Side-chain chemistry of a minibinder against a Bacteroidales START-like domain-containing protein

The site on this START-like domain-containing protein from Bacteroidales posed a mixed chemical problem. Leucine and tryptophan side chains lay among many carboxylates and a few lysines, so a binder had to cover nonpolar surface while accommodating the charges around it.

Target sequence: MNKKMLTIEYPIRNASISVLWNSVGTALGLSEWFADVVTVAGNEYTFAWDDNEQTAILIDKKPNSFIRFQWAEDMNATAFFEIKISKEAITRGITLVVTDFANPDEMDDLKLLWDKQINELKRKIGI

Starting 64-residue minibinder: MDEEFIKLVSRFFKDREQRAKFEDYIFNNGPGGIDAEEFGVNDPDDKRRFRLLVRFFVLLRREQ

The two are predicted to dock like this:
Amino acid sequence: MNKKMLTIEYPIRNASISVLWNSVGTALGLSEWFADVVTVAGNEYTFAWDDNEQTAILIDKKPNSFIRFQWAEDMNATAFFEIKISKEAITRGITLVVTDFANPDEMDDLKLLWDKQINELKRKIGI
Amino acid sequence: MDEEFIKLVSRFFKDREQRAKFEDYIFNNGPGGIDAEEFGVNDPDDKRRFRLLVRFFVLLRREQ
């Protein structure tokens, strides 16, 4: 089973790094757009969608920069999902960079899901 | 229902009977308490895709 990396860039307008971090880097923020309920116990994050729960392990985070998770069901140590806030040096534009892993036949579906999730984020913060 | 969701369901469930069972359940009852194994989904990788399908449905329902 050899999952492949998917990287998606979402240019962000009219939001500061701190606003974005509050949305992607906190359980409260994630509960506003990513999942219906987010419960945290240590490094375990439980995300719920209409009572369907999925547990992820927080692998690493750096405030105002990125948060990285691994779904508890993933047996492959290289698989993770990550949301990163990137600021371009020349344009000073802000981009959310999503990294995830999927089998080749899942890649289009996973991208569609992330597109919908990021659109929900934008709607929730007014951009 | 969203055309994108219908396409995803059709790609995921190749067996017509399992697809119809899933569609009937989720449109009449919603995704709460849904169990992949009840729809013939037993392989771990397919279970992950099944959960992504459920997340997609929830998002589409919230857009209405």
């Amino acid at each position: 089973m050899n999952k492949k990396m998917l990287t998606i860039e979402y240019p962000i307008r009219n939001a500061s790094i701190s606003v974005l971090w509050n949305s992607v880097g906190t359980a409260l923020g994630l509960s506003e757009w990513f999942a219906d309920v987010v419960t945290v116990a240590g490094n375990e994050y439980t995300f719920a969608w209409d009572d369907n729960e999925q547990t992820a392990i927080l692998i690493d985070k750096k405030p105002n920069s990125f948060i990285r998770f691994q779904w508890a069901e993933d047996m492959n140590a290289t698989a993770f999902f990550e949301i990163k806030i990137s600021k371009e040096a020349i344009t000073r534009g802000i981009t959310l960079v999503v990294t995830d892993f999927a089998n080749p036949d899942e890649m289009d579906d996973l991208k569609l899901l992330w597109d919908k999730q990021i659109n929900e984020l934008k709607r929730k913060i007014g951009i | 229902m969203d055309e994108e969701f219908i396409k995803l369901v059709s790609r995921f469930f190749k067996d017509r009977e399992q697809r119809a069972k899933f569609e009937d359940y989720i449109f009449n009852n919603g995704p709460g308490g849904i169990d992949a194994e009840e729809f013939g989904v037993n392989d771990p990788d397919d279970k992950r895709r099944f959960r992504l399908l459920v997340r997609f449905f929830v998002l589409l329902r919230r857009e209405q």

All structures and all changes in binding were computed, and none was confirmed by measurement. The starting model engaged the target mainly through its third helix, with further contacts from its first helix and a loop. Each variant was made from the working design, the best sequence up to that point, and edits were carried forward only where stated. Edited positions always refer to the binder.

The first edit was R to N at position 55, in the third helix, where arginine rested against target W49 and L113. With this edit in place, predicted binding fell. No reliable bound arrangement emerged, possibly because the short, polar asparagine could not cover those nonpolar side chains.

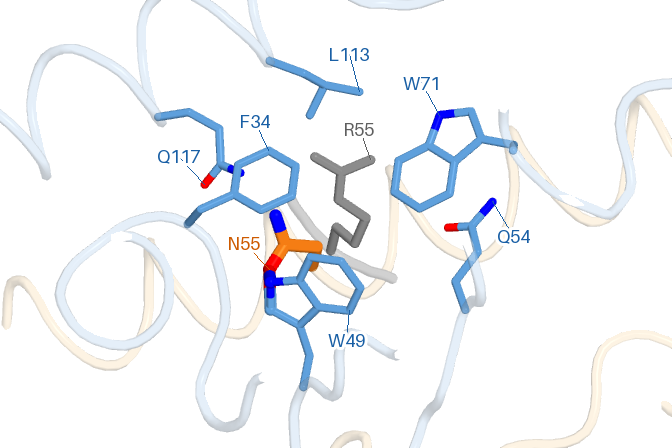
R to N at position 55, with the old side chain in gray, the new one in orange and target residues, including W49 and L113, in blue. The close-ups each come from a single predicted structure, whose polar contacts are dashed; the description keeps to bonds found in a majority of the models.

R to S at position 48 shortened a third-helix residue that paired with target E106 and touched E73, but lay near the like charge of target K3. In silico, the edit looked neutral. Serine hydrogen-bonded to K3, while binder R51 now approached that lysine. Relief of repulsion may have been offset by the lost salt bridge.

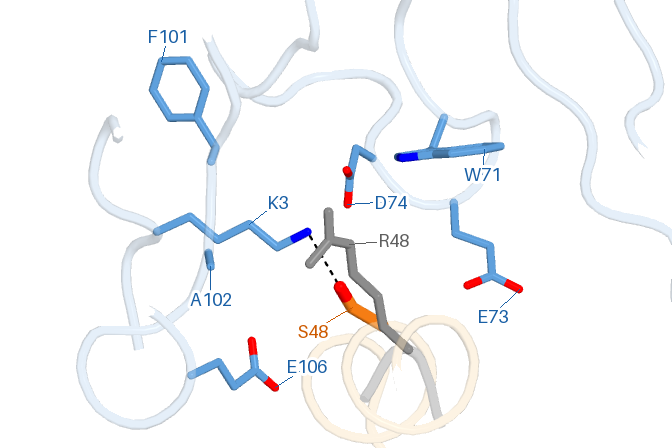
R to S at position 48, with target K3, E73 and E106.

D to E at position 45 lengthened a third-helix residue that only grazed target M1, K3, N103 and E106. The prediction was that binding stayed unchanged. Glutamate hydrogen-bonded to N103 but approached the negative E106, and binder R49 lost its salt bridge to target D105, so gains and costs plausibly cancelled.

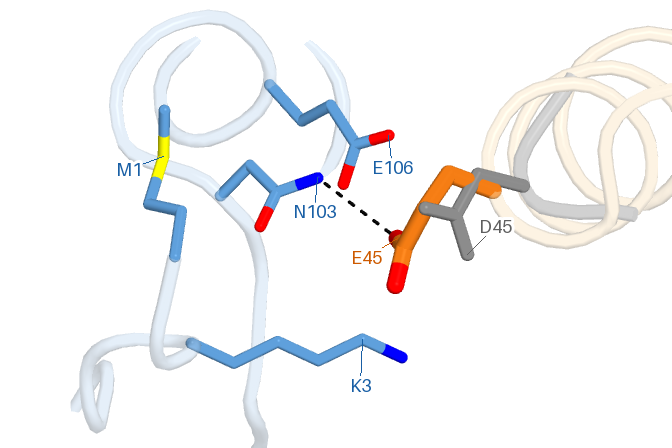
D to E at position 45, with target M1, K3, N103 and E106.

P to K at position 31 was combined with R to N at position 49. The loop proline touched target D50 and made a backbone hydrogen bond to N52, while the third-helix arginine paired with target D105 and touched E106. Against the working design, this variant was predicted to bind more weakly. It could not be placed confidently, and neither edit could be singled out.

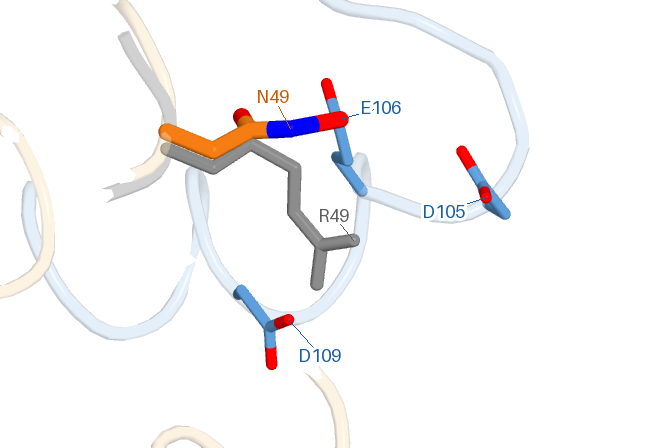
R to N at position 49, with target D105, E106 and D109.

G to A at position 32, a loop residue marginally touching target D50 and N52, came with R to K at position 49, which contacted target D105 and E106. With both in place, predicted binding rose, and this became the working design. Alanine remained peripheral, and lysine kept only the E106 contact. Binder D45 gained a salt bridge to target K3, while binder R61 lost one to target D50. Alanine may have stiffened the loop, but the edits were not separated.

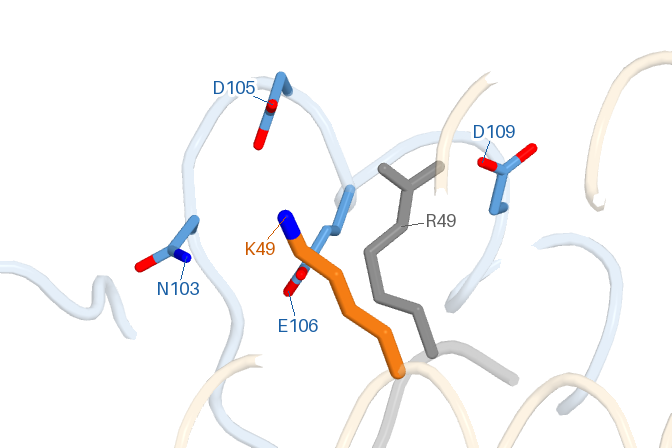
R to K at position 49, with target D105 and E106.

R to K at position 62 altered a third-helix residue that now bridged target D36 and D50. Computationally, this looked like a loss of binding. Lysine held only D36, although binder R61 picked up D50. Arginine's broader charged group probably spanned the two carboxylates better.

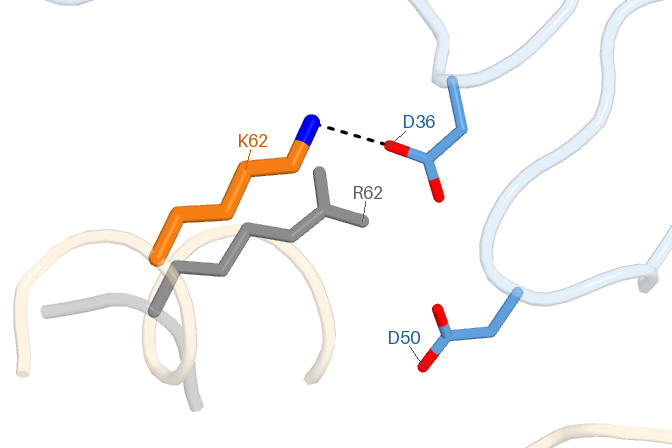
R to K at position 62, with target D36 and D50.

R to H at position 11 replaced the first helix's salt-bridge partner for target D109. The edit was predicted to weaken binding. No dependable complex was obtained; histidine, shorter and mostly uncharged, was presumably a poor partner for the carboxylate.

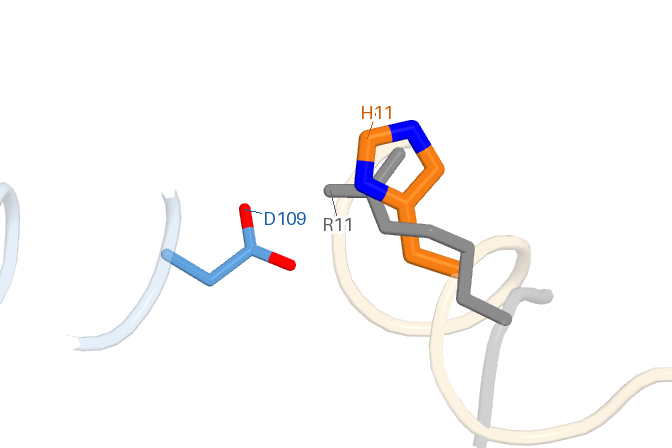
R to H at position 11, with target D109.

V to I at position 54 enlarged a third-helix residue lying against target N52. The variant and the working design were predicted to bind about equally. Isoleucine kept the same contact, its extra carbon apparently finding nothing more to cover.

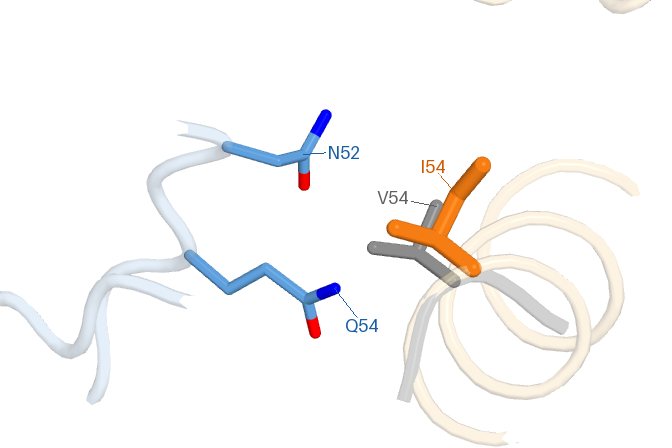
V to I at position 54, with target N52 and Q54.

R to F at position 11 exchanged the arginine paired with target D109 for an aromatic ring. With this edit, predicted binding fell sharply. No bound geometry could be assigned with confidence. Like the histidine result, this suggested that D109 needed a positive partner, and phenylalanine could not even offer a conventional hydrogen bond.

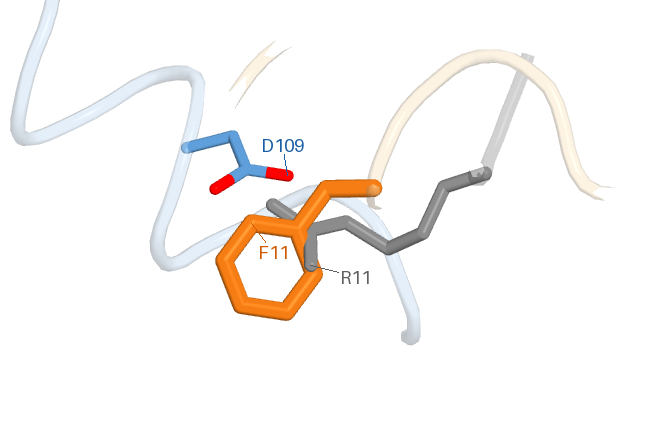
R to F at position 11, with target D109.

F to M at position 56 changed a third-helix residue set against target D109, L112, L113 and K116. In silico, binding looked about level. Methionine retained all but D109, which binder L52 now touched, so a flexible nonpolar chain seemed an adequate substitute for the ring.

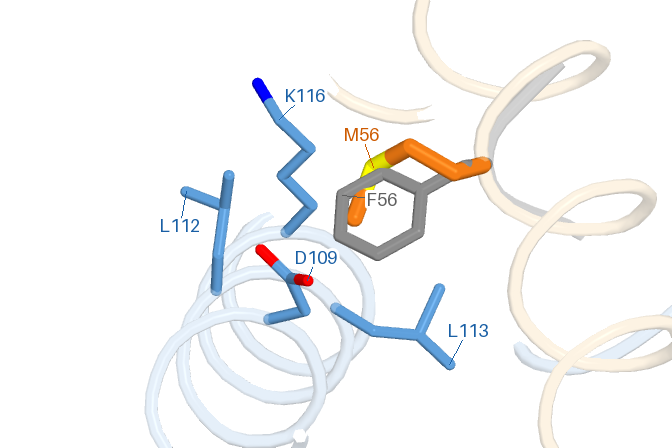
F to M at position 56, with target D109, L112, L113 and K116.

P to M at position 31 altered the loop residue contacting target D50 and N52. The calculation left binding essentially unchanged. Methionine kept both contacts and added a backbone hydrogen bond to D50. Salt bridges shifted elsewhere, with binder R61 replacing R62 at target D50 and binder D45 releasing target K3, perhaps offsetting the gain.

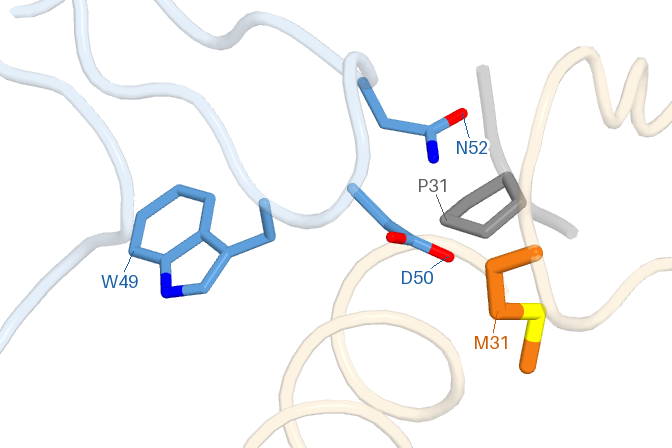
P to M at position 31, with target W49, D50 and N52.

K to R at position 47 changed a third-helix residue that scarcely reached target E73. Relative to the working design, the variant was predicted to bind more weakly. Arginine remained just as peripheral. The salt bridges of binder D45, R61 and R62 shifted as in the preceding, neutral variant, so the contacts did not explain the decline.

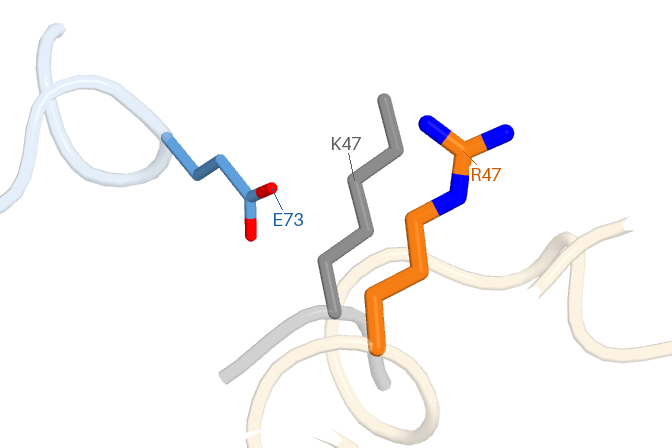
K to R at position 47, with target E73.

K to Y at position 49 replaced the lysine resting on target E106. With tyrosine in place, predicted binding stayed level. It touched E106 and D109 and hydrogen-bonded to the latter, which may have compensated for removing a positive charge beside an acidic helix.

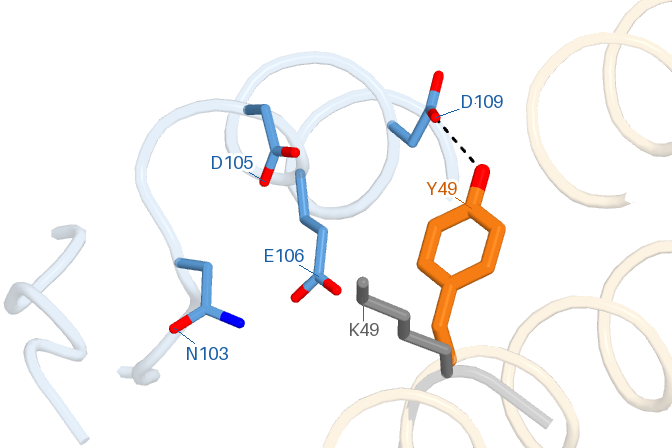
K to Y at position 49, with target E106 and D109.

L to K at position 8 changed a first-helix residue lying against target D109. In silico, this looked like an improvement, and it joined the working design. Lysine took over the salt bridge to D109 from binder R11, and the binder's loop gained contacts with target D51 and N52, although some packing on target K116 and Q117 was lost. An amine probably suited the carboxylate better than leucine had.

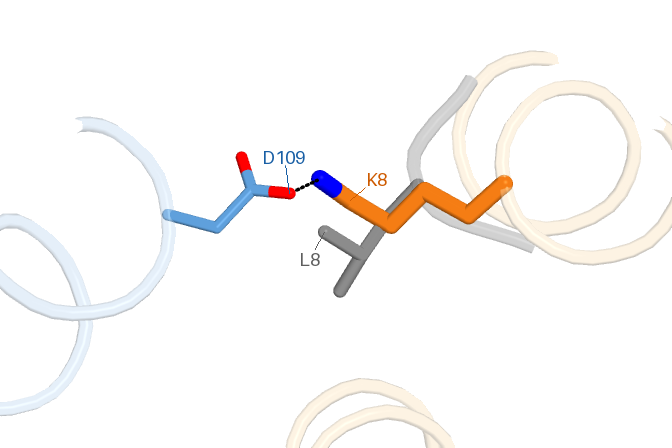
L to K at position 8, with target D109.

R to S at position 48 was tried in this new background, where arginine pressed against the like-charged target K3, touched E73 and A102, and hydrogen-bonded to the F101 backbone. The edit was predicted to strengthen binding and was carried forward. Serine again hydrogen-bonded to K3, and binder R51 again neared that lysine. This time arginine had no salt bridge to target E106 to give up, which may explain why the same edit had earlier been neutral.

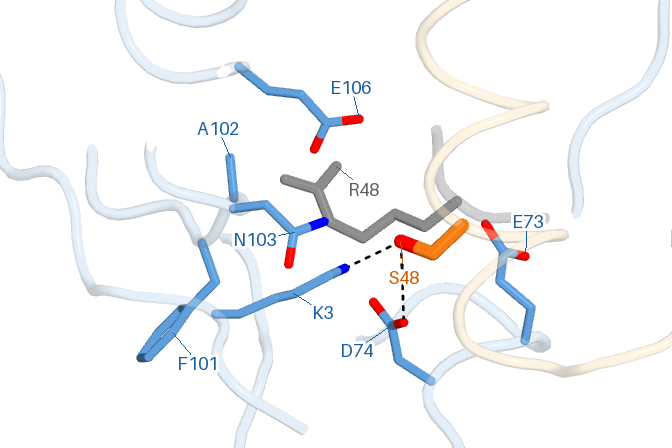
R to S at position 48, with target K3, E73, F101 and A102.

P to E at position 44 changed a residue early in the third helix that brushed target E73. Compared with the working design, the variant had weaker predicted binding. Glutamate also made little contact, and binder K47 lost its packing against E73. Repulsion between the two glutamates was a possible cause.

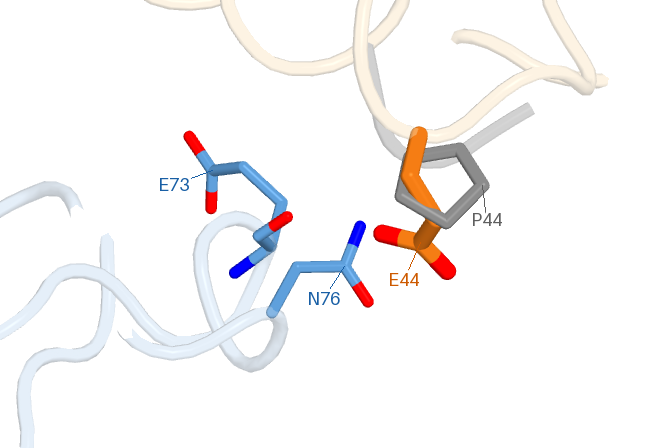
P to E at position 44, with target E73 and N76.

F to L at position 12 accompanied F to L at position 56. The former, in the first helix, had no persistent target contact, while the latter touched target D109 and L112. With both edits, predicted binding fell steeply. Binder L56 kept those contacts and added target L113, binder L12 stayed off the interface, and the loop's contacts with target D50 to N52 rearranged. Disturbed packing within the binder was plausible, but neither edit was tested alone.

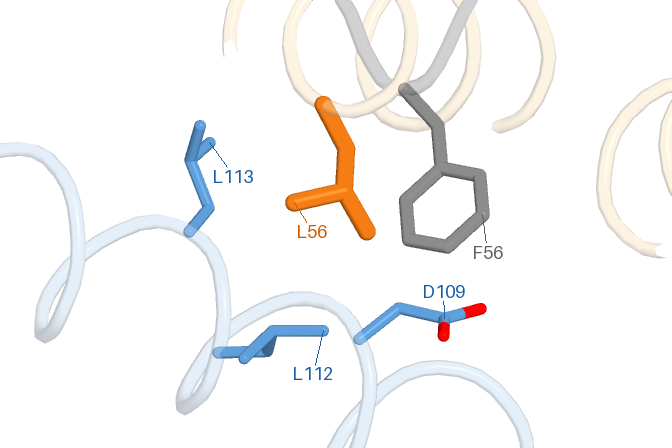
F to L at position 56, with target D109, L112 and L113.

I to L at position 34 altered a loop residue that only skimmed target N52. Computationally, it appeared to make little difference. Leucine was equally marginal, consistent with a side chain contributing little to the interface.

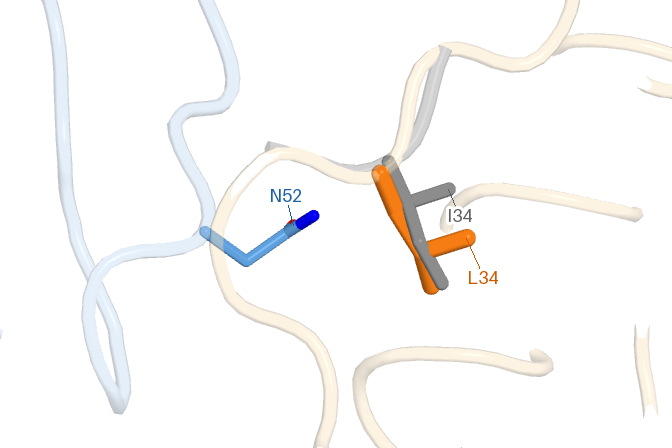
I to L at position 34, with target N52.

I to L at position 34 was then paired with L to I at position 52, a third-helix residue touching target E106. The variant was predicted to bind about as well as the working design. Both positions kept their contacts, suggesting that either branching pattern fitted.

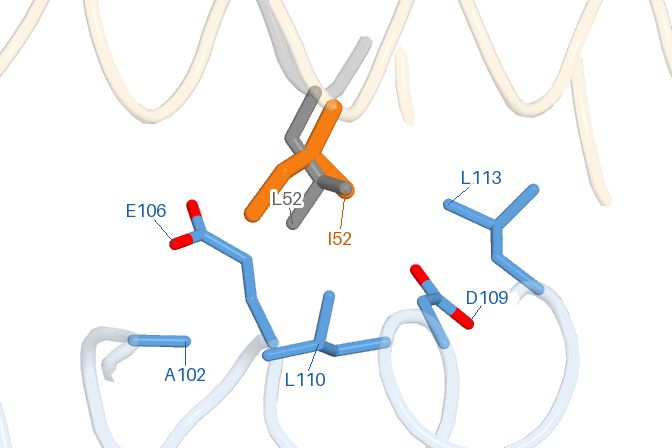
L to I at position 52, with target E106, D109 and L110.

The best design overall carried G to A at position 32, R to K at position 49, L to K at position 8 and R to S at position 48. It was predicted to bind far better than the starting design, and its interface was modelled with confidence.

Final sequence: MDEEFIKKVSRFFKDREQRAKFEDYIFNNGPAGIDAEEFGVNDPDDKSKFRLLVRFFVLLRREQ

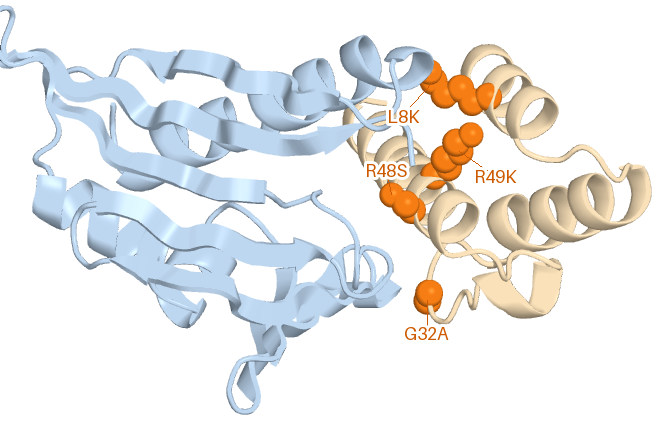
The final complex, with the target in pale blue, the binder in pale orange and side chains that differ from the start as orange spheres.

Overall, the predictions favored a helix covering the target's nonpolar surface, bordered by matched charges. Binder R55 and V58 covered target W49, while binder R55, F56 and L59 together covered target L112 and L113. Position 55 favored long arginine over asparagine, and position 56 accepted phenylalanine or methionine. Target D109 favored a positive partner from the first helix, initially R11 and later K8, and target D36 and D50 favored arginine at position 62. In the later background, small, neutral serine at position 48 suited target K3. Binder R51, R61 and E63 paired with target E73, D50 and K116, respectively, but were never varied.

Conservative nonpolar exchanges at positions 34, 52 and 54 were tolerated without predicted gain. The predictions argued against leaving target D109 without a positive partner, placing glutamate at position 44 or arginine at position 47, and replacing binder F12 and F56 together with leucine.